The target was a PDZ domain-containing protein from Nephilidae.

Target sequence: MSAKCIWVQLNGPPWGFRMKEEIKGDGASLVVSRVNSKGREQGLKEGDRVLSVNGQPTAEMTHADAQRVIRESSSGIELQIERYSI

Starting nanobody, numbered sequentially along its chain: QVQLVESGGGSVQAGGSLRLSCAASGVLSNVWYIGWFRQAPGKQREFVAAIDTEDGTTYYADSVKGRFTITRDNAKNTMYLQMDSLKPEDTAVYYCNANVRRSPYSDYDYWGQGTQVTVSS

Predicted structure:
């Protein structure tokens, strides 16, 4: 299993994805839980772990704050995600 | 299938208000978002507002924040757009939109026929 860090640019609402908090053995993370065709065309996949929002690490914010930043944006946002391949 | 029927468009003076309605029917269980887009003559269709059907979260284009309010009545399968403090720049055909998941890898946008909103200076 290898992980890649990928930058994804999203162009504005509707964002085309949903997130959930996922608990693994070492803590909770924000994970992309659903993606529609808009989100997929912009480079998101289900299972992506969200590392940062507009350059701010998600480890430095609550998951509610990260979701609020995305929800309140009316222009594009930039995500850094971690993606695994098997 | 999803069918969307808009109503409530019309003409008003700048500063006025209108309320648009969108009645939805058909298979609604896989609707992801329901919302509004608009298109002025010679311009691209632009996002106005939407509701995520899972948690009721609302989204607004920057140009309408604080002036427009999207709500829904799930019992009637009807969505509303309250438009206050209207400006001539809001003049457009307003389209109701629903994004529906068809399979794990595909989704489809349904559109109403549109309703004209005209704001006079």
């Amino acid at each position: 299993m290898s992980a890649k860090c990928i930058w994804v640019q999203l162009n504005g609402p509707p964002w085309g994805f949903r997130m959930k908090e996922e608990i693994k053995g070492d803590g909770a993370s924000l994970v992309v839980s659903r993606v529609n065709s808009k989100g997929r065309e912009q480079g998101l996949k289900e299972g992506d772990r969200v590392l940062s929002v507009n350059g701010q690490p998600t480890a430095e914010m609550t998951h509610a704050d990260a979701q609020r930043v995305i929800r309140e944006s009316s222009s594009g946002i930039e995500l850094q995600i971690e993606r695994y391949s098997i | 299938q999803v069918q969307l029927v808009e109503s409530g468009g019309g003409s008003v003076q700048a500063g006025g208000s209108l309320r648009l309605s969108c009645a939805a029917s058909g298979v609604l269980s896989n609707v992801w978002y329901i919302g509004w887009f608009r298109q002025a003559p010679g311009k691209q269709r632009e996002f106005v507002a939407a509701i995520d059907t899972e948690d009721g979260t609302t989204y607004y284009a920057d140009s309408v924040k604080g002036r427009f309010t999207i709500t829904r009545d799930n019992a009637k399968n009807t969505m509303y757009l309250q438009m206050d403090s209207l400006k001539p720049e809001d003049t457009a055909v307003y389209y109701c939109n629903a994004n529906v998941r068809r399979s794990p890898y595909s989704d489809y946008d349904y559109w109403g026929q549109g309703t004209q909103v005209t704001v006079s200076s």

All structures and binding changes described here were predicted by computation, not observed in experiments.

The first variant carried W32I in CDR1, and its predicted binding was much weaker than that of the starting design, which remained the parent. The binder's Trp32 had rested against Phe17, Arg18, Arg34, Val35 and Asn36 of the target, with a backbone hydrogen bond to Arg18. With isoleucine, no reliable complex could be modelled. A small branched side chain probably could not cover the surface spanned by the broad indole ring.

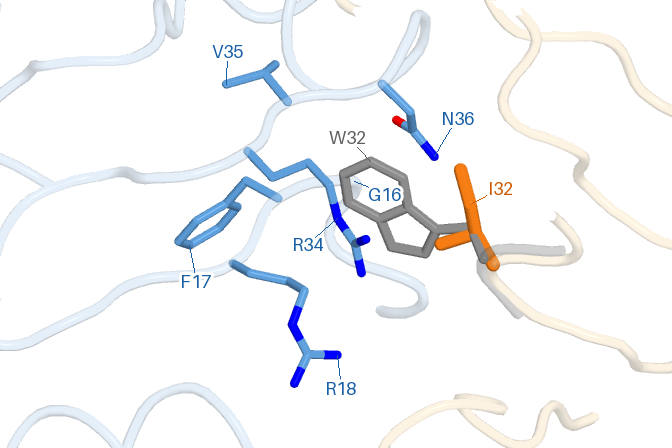
W32I beside target Phe17, Arg18, Arg34 and Asn36, with the old side chain in gray, the new one in orange and target residues in blue. The close-ups each come from a single predicted structure, whose polar contacts are dashed; the text counts only contacts that most of the models share.

Y33M + E54K + N99T, one edit in each CDR, greatly reduced predicted binding. In the parent, Tyr33 touched target Pro14, Glu54 formed a salt bridge with target Arg18, and Asn99 hydrogen-bonded to target Asn36. The variant could not be placed with confidence. Lysine may have turned attraction to Arg18 into repulsion, although the other edits could also have been responsible.

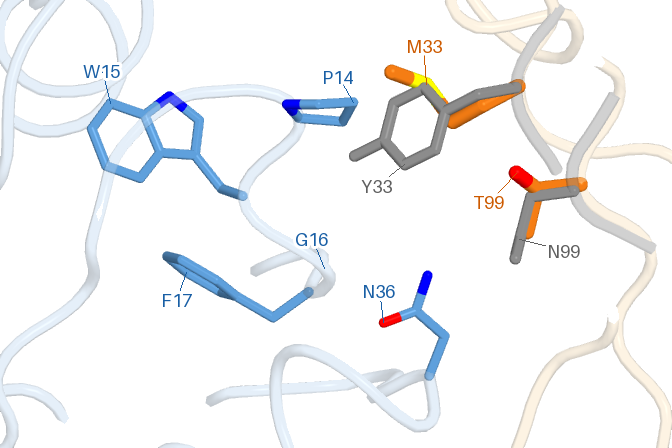
Y33M and N99T overlaid on the parent's pose, near target Pro14, Trp15 and Asn36.

With Y33W + T53Y + T57F, in CDR1 and CDR2, predicted binding was stronger. Trp33 kept the contact with target Pro14, and Phe57 replaced threonine against target Arg71. Tyr53 found no lasting partner, where threonine had grazed target Arg18. Larger aromatic faces may have fitted the proline ring and the arginine better, but no single edit could be credited. This variant became the parent.

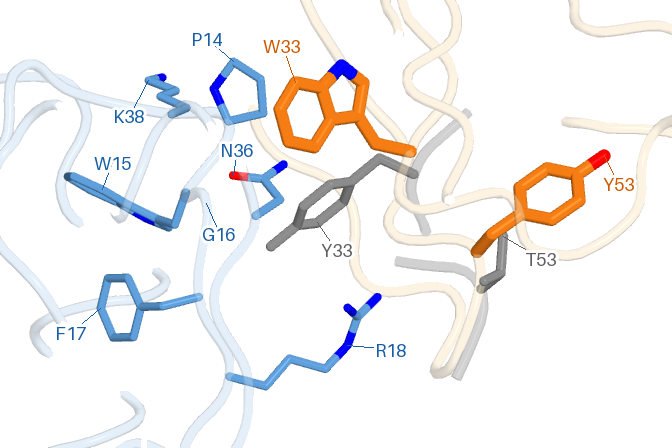
Y33W and T53Y, with target residues including Pro14, Arg18, Asn36 and Lys38.

The CDR2 edit D52L weakened predicted binding. Asp52 had made a salt bridge with target Arg18, whereas leucine, similar in size but uncharged, made no consistent contact. Nearby, target Arg34 gained a salt bridge from the binder's Glu54 and lost its packing with the binder's Arg101. That exchange apparently did not make up for removing a carboxylate from Arg18.

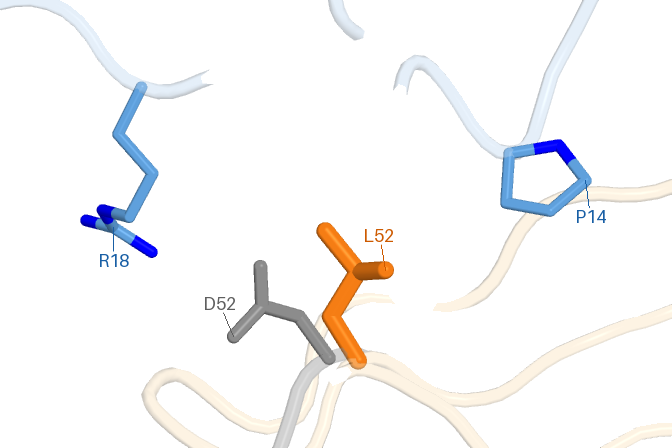
D52L shown with target Pro14 and Arg18.

Predicted binding was much weaker after F57D, also in CDR2. Phe57 had lain against target Arg71, and aspartate kept that contact while adding a salt bridge. Target Arg34 again traded packing with the binder's Arg101 for a salt bridge with its Glu54. One likely explanation is that charged groups must shed water to pair, so a salt bridge can be worth less than an aromatic ring lying along an arginine.

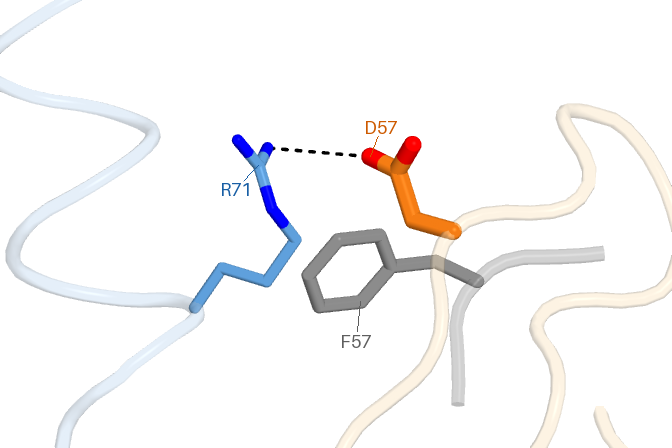
F57D beside target Arg71.

W32Y + D55E + F57D, spanning CDR1 and CDR2, left predicted binding greatly reduced. Tyr32 retained the backbone hydrogen bond to target Arg18 and added a bond to the backbone of target Val35, but lost packing against the target's Gly16, Phe17, Arg18 and Arg34. Glu55 brushed target Met19 instead of Arg71, Asp57 paired with target Arg71, and the binder's Val31 and Arg101 gained polar contacts. Because F57D had been very costly alone, the effect of the other edits remained uncertain.

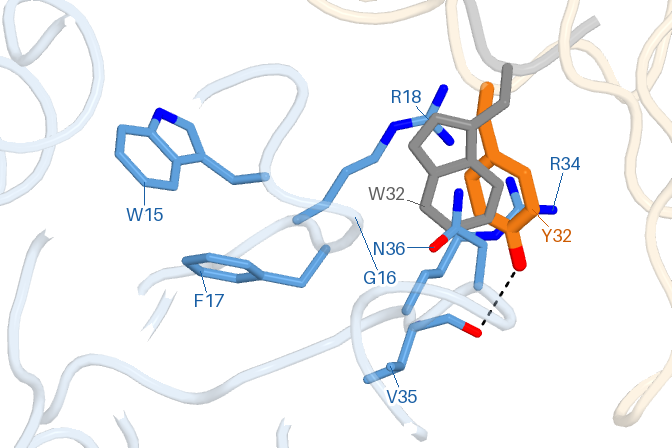
W32Y among target residues including Phe17, Arg18, Val35 and Asn36.

The CDR1 edit I34M improved predicted binding and was carried forward into the parent. Neither isoleucine nor methionine at this binder position touched the target consistently, so direct contacts did not explain the gain. This side chain usually points into a nanobody's core, and the more flexible methionine may have adjusted how the neighbouring Trp32 and Trp33 were presented.

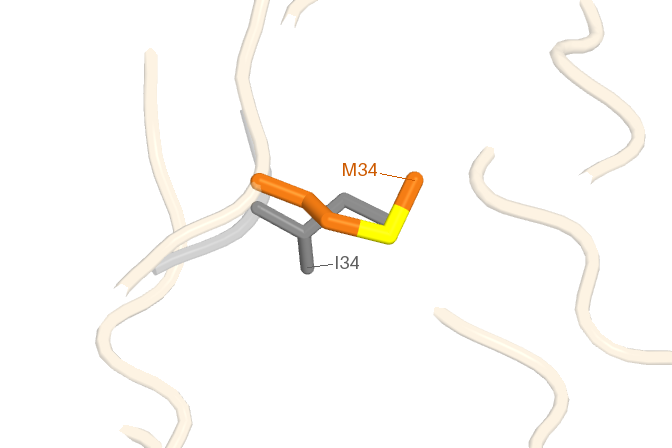
I34M in the binder, with no target residue near enough to be drawn.

After Y105E in CDR3, predicted binding was essentially unchanged, and the parent was retained. Both tyrosine and glutamate hydrogen-bonded to target Arg40 through their backbone, which may explain why the side chain mattered little. The new acid formed no salt bridge with that arginine. A contact between the binder's Phe37 and target Pro14 disappeared without evident cost.

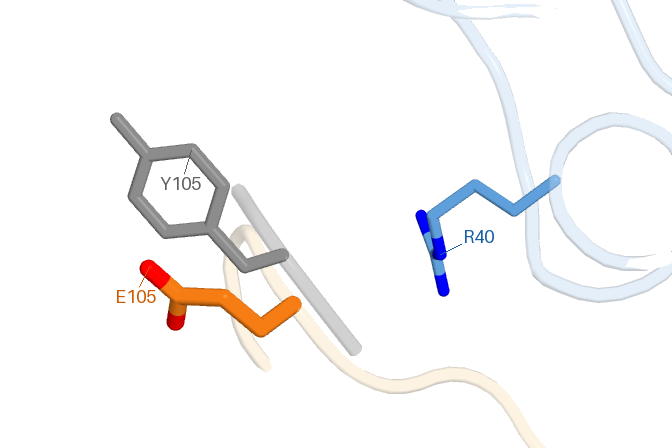
Y105E next to target Arg40.

The variant D55N + F57L + D107T, edited in CDR2 and CDR3, had far weaker predicted binding. In the current parent, Asp55 formed a salt bridge with target Arg71, and Phe57 leaned on the same residue. Asp107 sat against the target's Asn36 and Ser37, hydrogen-bonded to the backbone and side chain of that serine, and paired with target Arg40. No dependable pose emerged for the variant. Disrupting the Asp107 network was a plausible cause, though it was not tested alone.

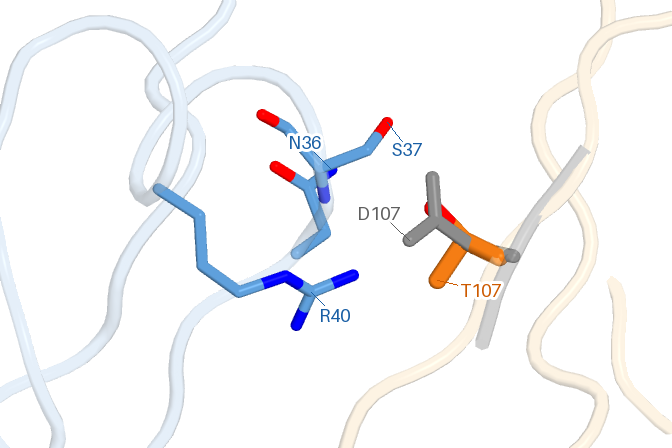
D107T superimposed on the parent's pose, with target Asn36, Ser37 and Arg40.

A50L + E54L + N99R, again in CDR2 and CDR3, sharply reduced predicted binding. Ala50 had been at the edge of target Pro14, Glu54 had paired with target Arg18, and Asn99 had hydrogen-bonded to target Asn36. The variant's placement was too uncertain to assign new contacts. Leu54 could not form a salt bridge, while the bulkier Leu50 and Arg99 may have crowded the interface, the latter also bringing positive charge to an already basic surface.

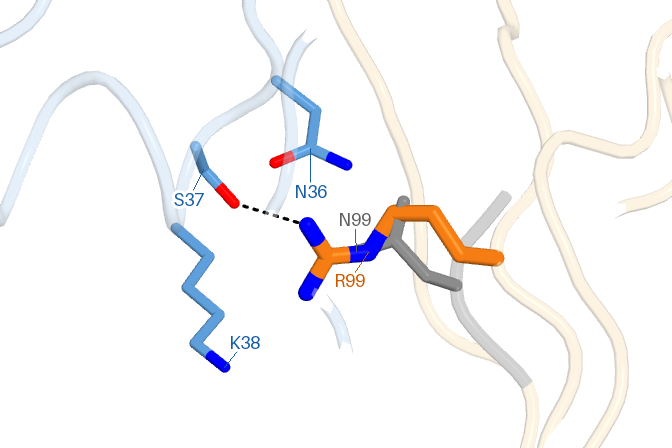
N99R with target Asn36, Ser37 and Lys38.

Combining W32F + E54Q + Y59W in CDR1 and CDR2 gave weaker predicted binding. Phe32 still met the target's Gly16, Phe17, Arg18 and Asn36, but lost Arg34 and Val35, and a hydrogen bond to the backbone of target Trp15 gave way to one with Arg18. Gln54 stayed against that arginine without the salt bridge. Trp59 kept tyrosine's contacts with target Pro13 and Trp15, added Pro14, and exchanged packing on target Arg71 for a bond to its backbone. The binder's Trp33 and Phe57 also gained contacts, so the losses at positions 32 and 54 may have outweighed several additions.

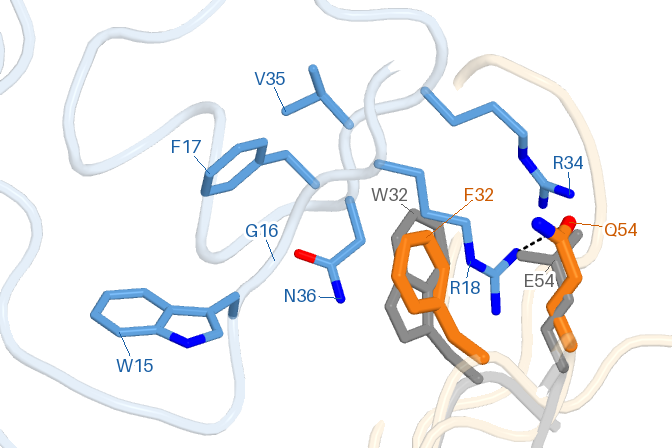
W32F and E54Q near target Trp15, Phe17, Arg18, Arg34 and Asn36.

F57D was then tried on the parent containing Met34, and predicted binding was again much reduced. Asp57 touched target Arg71 and formed a salt bridge with it, while the binder's Trp33 and Phe37 lost contact with target Lys38 and Pro14, respectively. The same result in two backgrounds strengthened the inference that a ring suited this position better than a complementary charge.

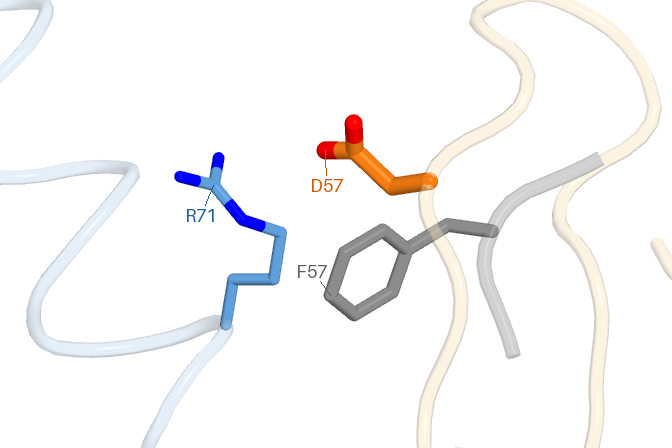
F57D shown against target Arg71.

W32E in CDR1 made predicted binding weaker. Glu32 formed salt bridges with target Arg18 and Arg34 and a backbone hydrogen bond to Arg18, but gave up tryptophan's broad packing and its bond to the backbone of target Trp15. The binder's Trp33 and Phe37 again lost their contacts with target Lys38 and Pro14. Charge pairing seemed to replace only part of what the indole had supplied.

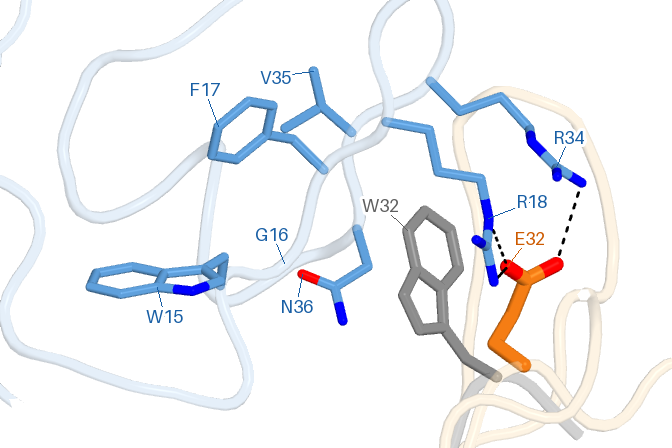
W32E with target residues including Trp15, Arg18 and Arg34.

For D52Q + E54Y + D107Y, in CDR2 and CDR3, predicted binding was far weaker. The parent's Asp52 and Glu54 had both paired with target Arg18, and its Asp107 had engaged target Asn36, Ser37 and Arg40. Modelling produced no trustworthy arrangement for the variant. Removing these acids together probably cost much of the charge complementarity, and tyrosine may also have been too large for the site of Asp107.

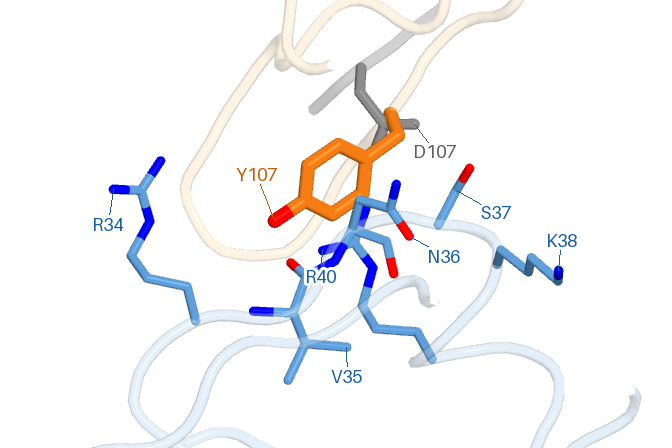
D107Y laid onto the parent's pose, near target Asn36, Ser37, Lys38 and Arg40.

D55L in CDR2 strengthened predicted binding, and the variant became the parent. Asp55 had formed a salt bridge with target Arg71, whereas leucine settled against target Arg18. The contact between the binder's Phe37 and target Pro14 was lost. Arginine has a hydrocarbon stem as well as a charged tip, and with the binder's Asp52 and Glu54 already pairing with Arg18, nonpolar cover there may have been worth more than the old salt bridge.

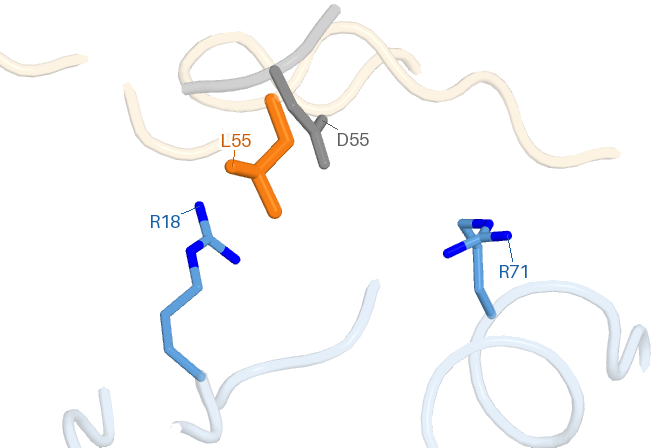
D55L with target Arg18 and Arg71.

Predicted binding stayed about the same with R101E in CDR3, so the edit was not kept. Arg101 had been close to the like charge of target Arg34, and glutamate turned that encounter into a salt bridge. However, the binder's Glu54 lost its own bridge to Arg34, Leu55 left target Arg18, and Trp32 exchanged its hydrogen bond to target Trp15 for a backbone bond to Arg18. The gains and losses appeared to cancel.

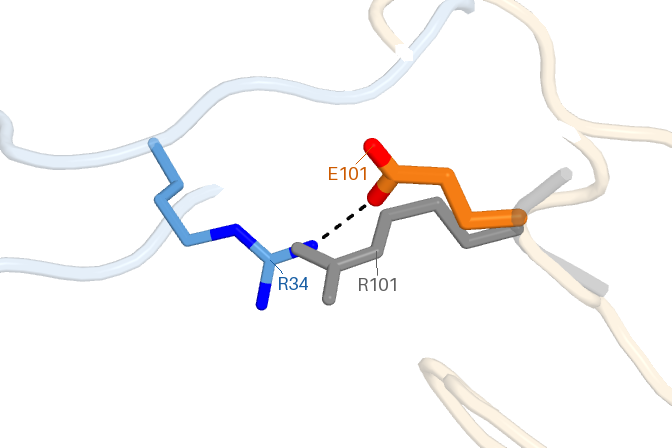
R101E beside target Arg34.

The CDR2 edit E54D reduced predicted binding. Glu54 had formed salt bridges with both Arg18 and Arg34 of the target, but aspartate reached only Arg18, and the binder's Leu55 lost its contact with that residue. Since the charge was preserved, the result suggested that glutamate's extra methylene group provided useful reach.

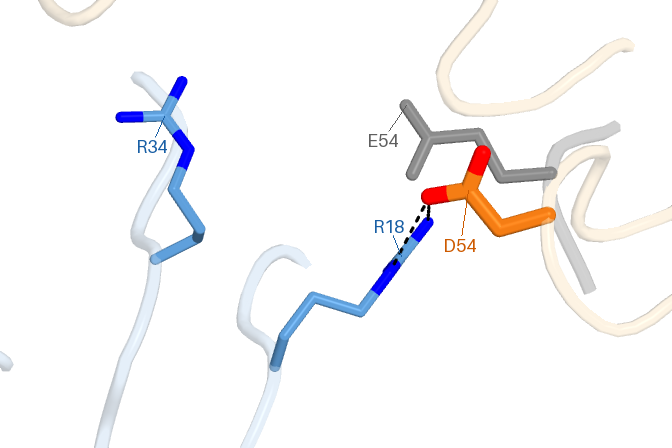
E54D with target Arg18 and Arg34.

The best design overall carried Y33W + I34M + T53Y + D55L + T57F. Its predicted binding was much stronger than that of the starting nanobody, and its interface was modelled with moderate confidence.

Final sequence: QVQLVESGGGSVQAGGSLRLSCAASGVLSNVWWMGWFRQAPGKQREFVAAIDYELGFTYYADSVKGRFTITRDNAKNTMYLQMDSLKPEDTAVYYCNANVRRSPYSDYDYWGQGTQVTVSS

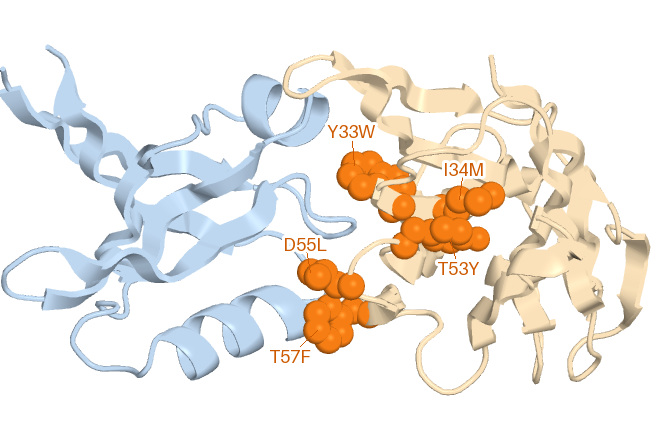
The whole final complex, with the target in pale blue, the binder in pale orange and side chains that differ from the start as orange spheres.

Against this arginine-rich target, the predictions favored a binder that combined broad aromatic surfaces with well-placed acids. Tryptophan was preferred at binder position 32, where it covered the target's Gly16 to Arg18 and Arg34 to Asn36. The binder's Trp33, Phe47 and Tyr59 supplied rings around target Pro13 and Pro14, although their separate contributions were not isolated. Phenylalanine at 57 and leucine at 55 were each favored over aspartate, even though both lay against target arginines, and methionine at 34 helped without a steady target contact.

The favored acids were the binder's Asp52, paired with target Arg18, and Glu54, long enough to reach target Arg34 as well. Its Asn99 and Asp107 provided polar contacts across target Asn36, Ser37 and Arg40, though the case for keeping them came only from combined edits. Binder positions 101 and 105 accepted glutamate without benefit. The predictions argued against shrinking Trp32, neutralizing the acids facing target Arg18, shortening Glu54, or giving up aromatic packing merely to add a salt bridge.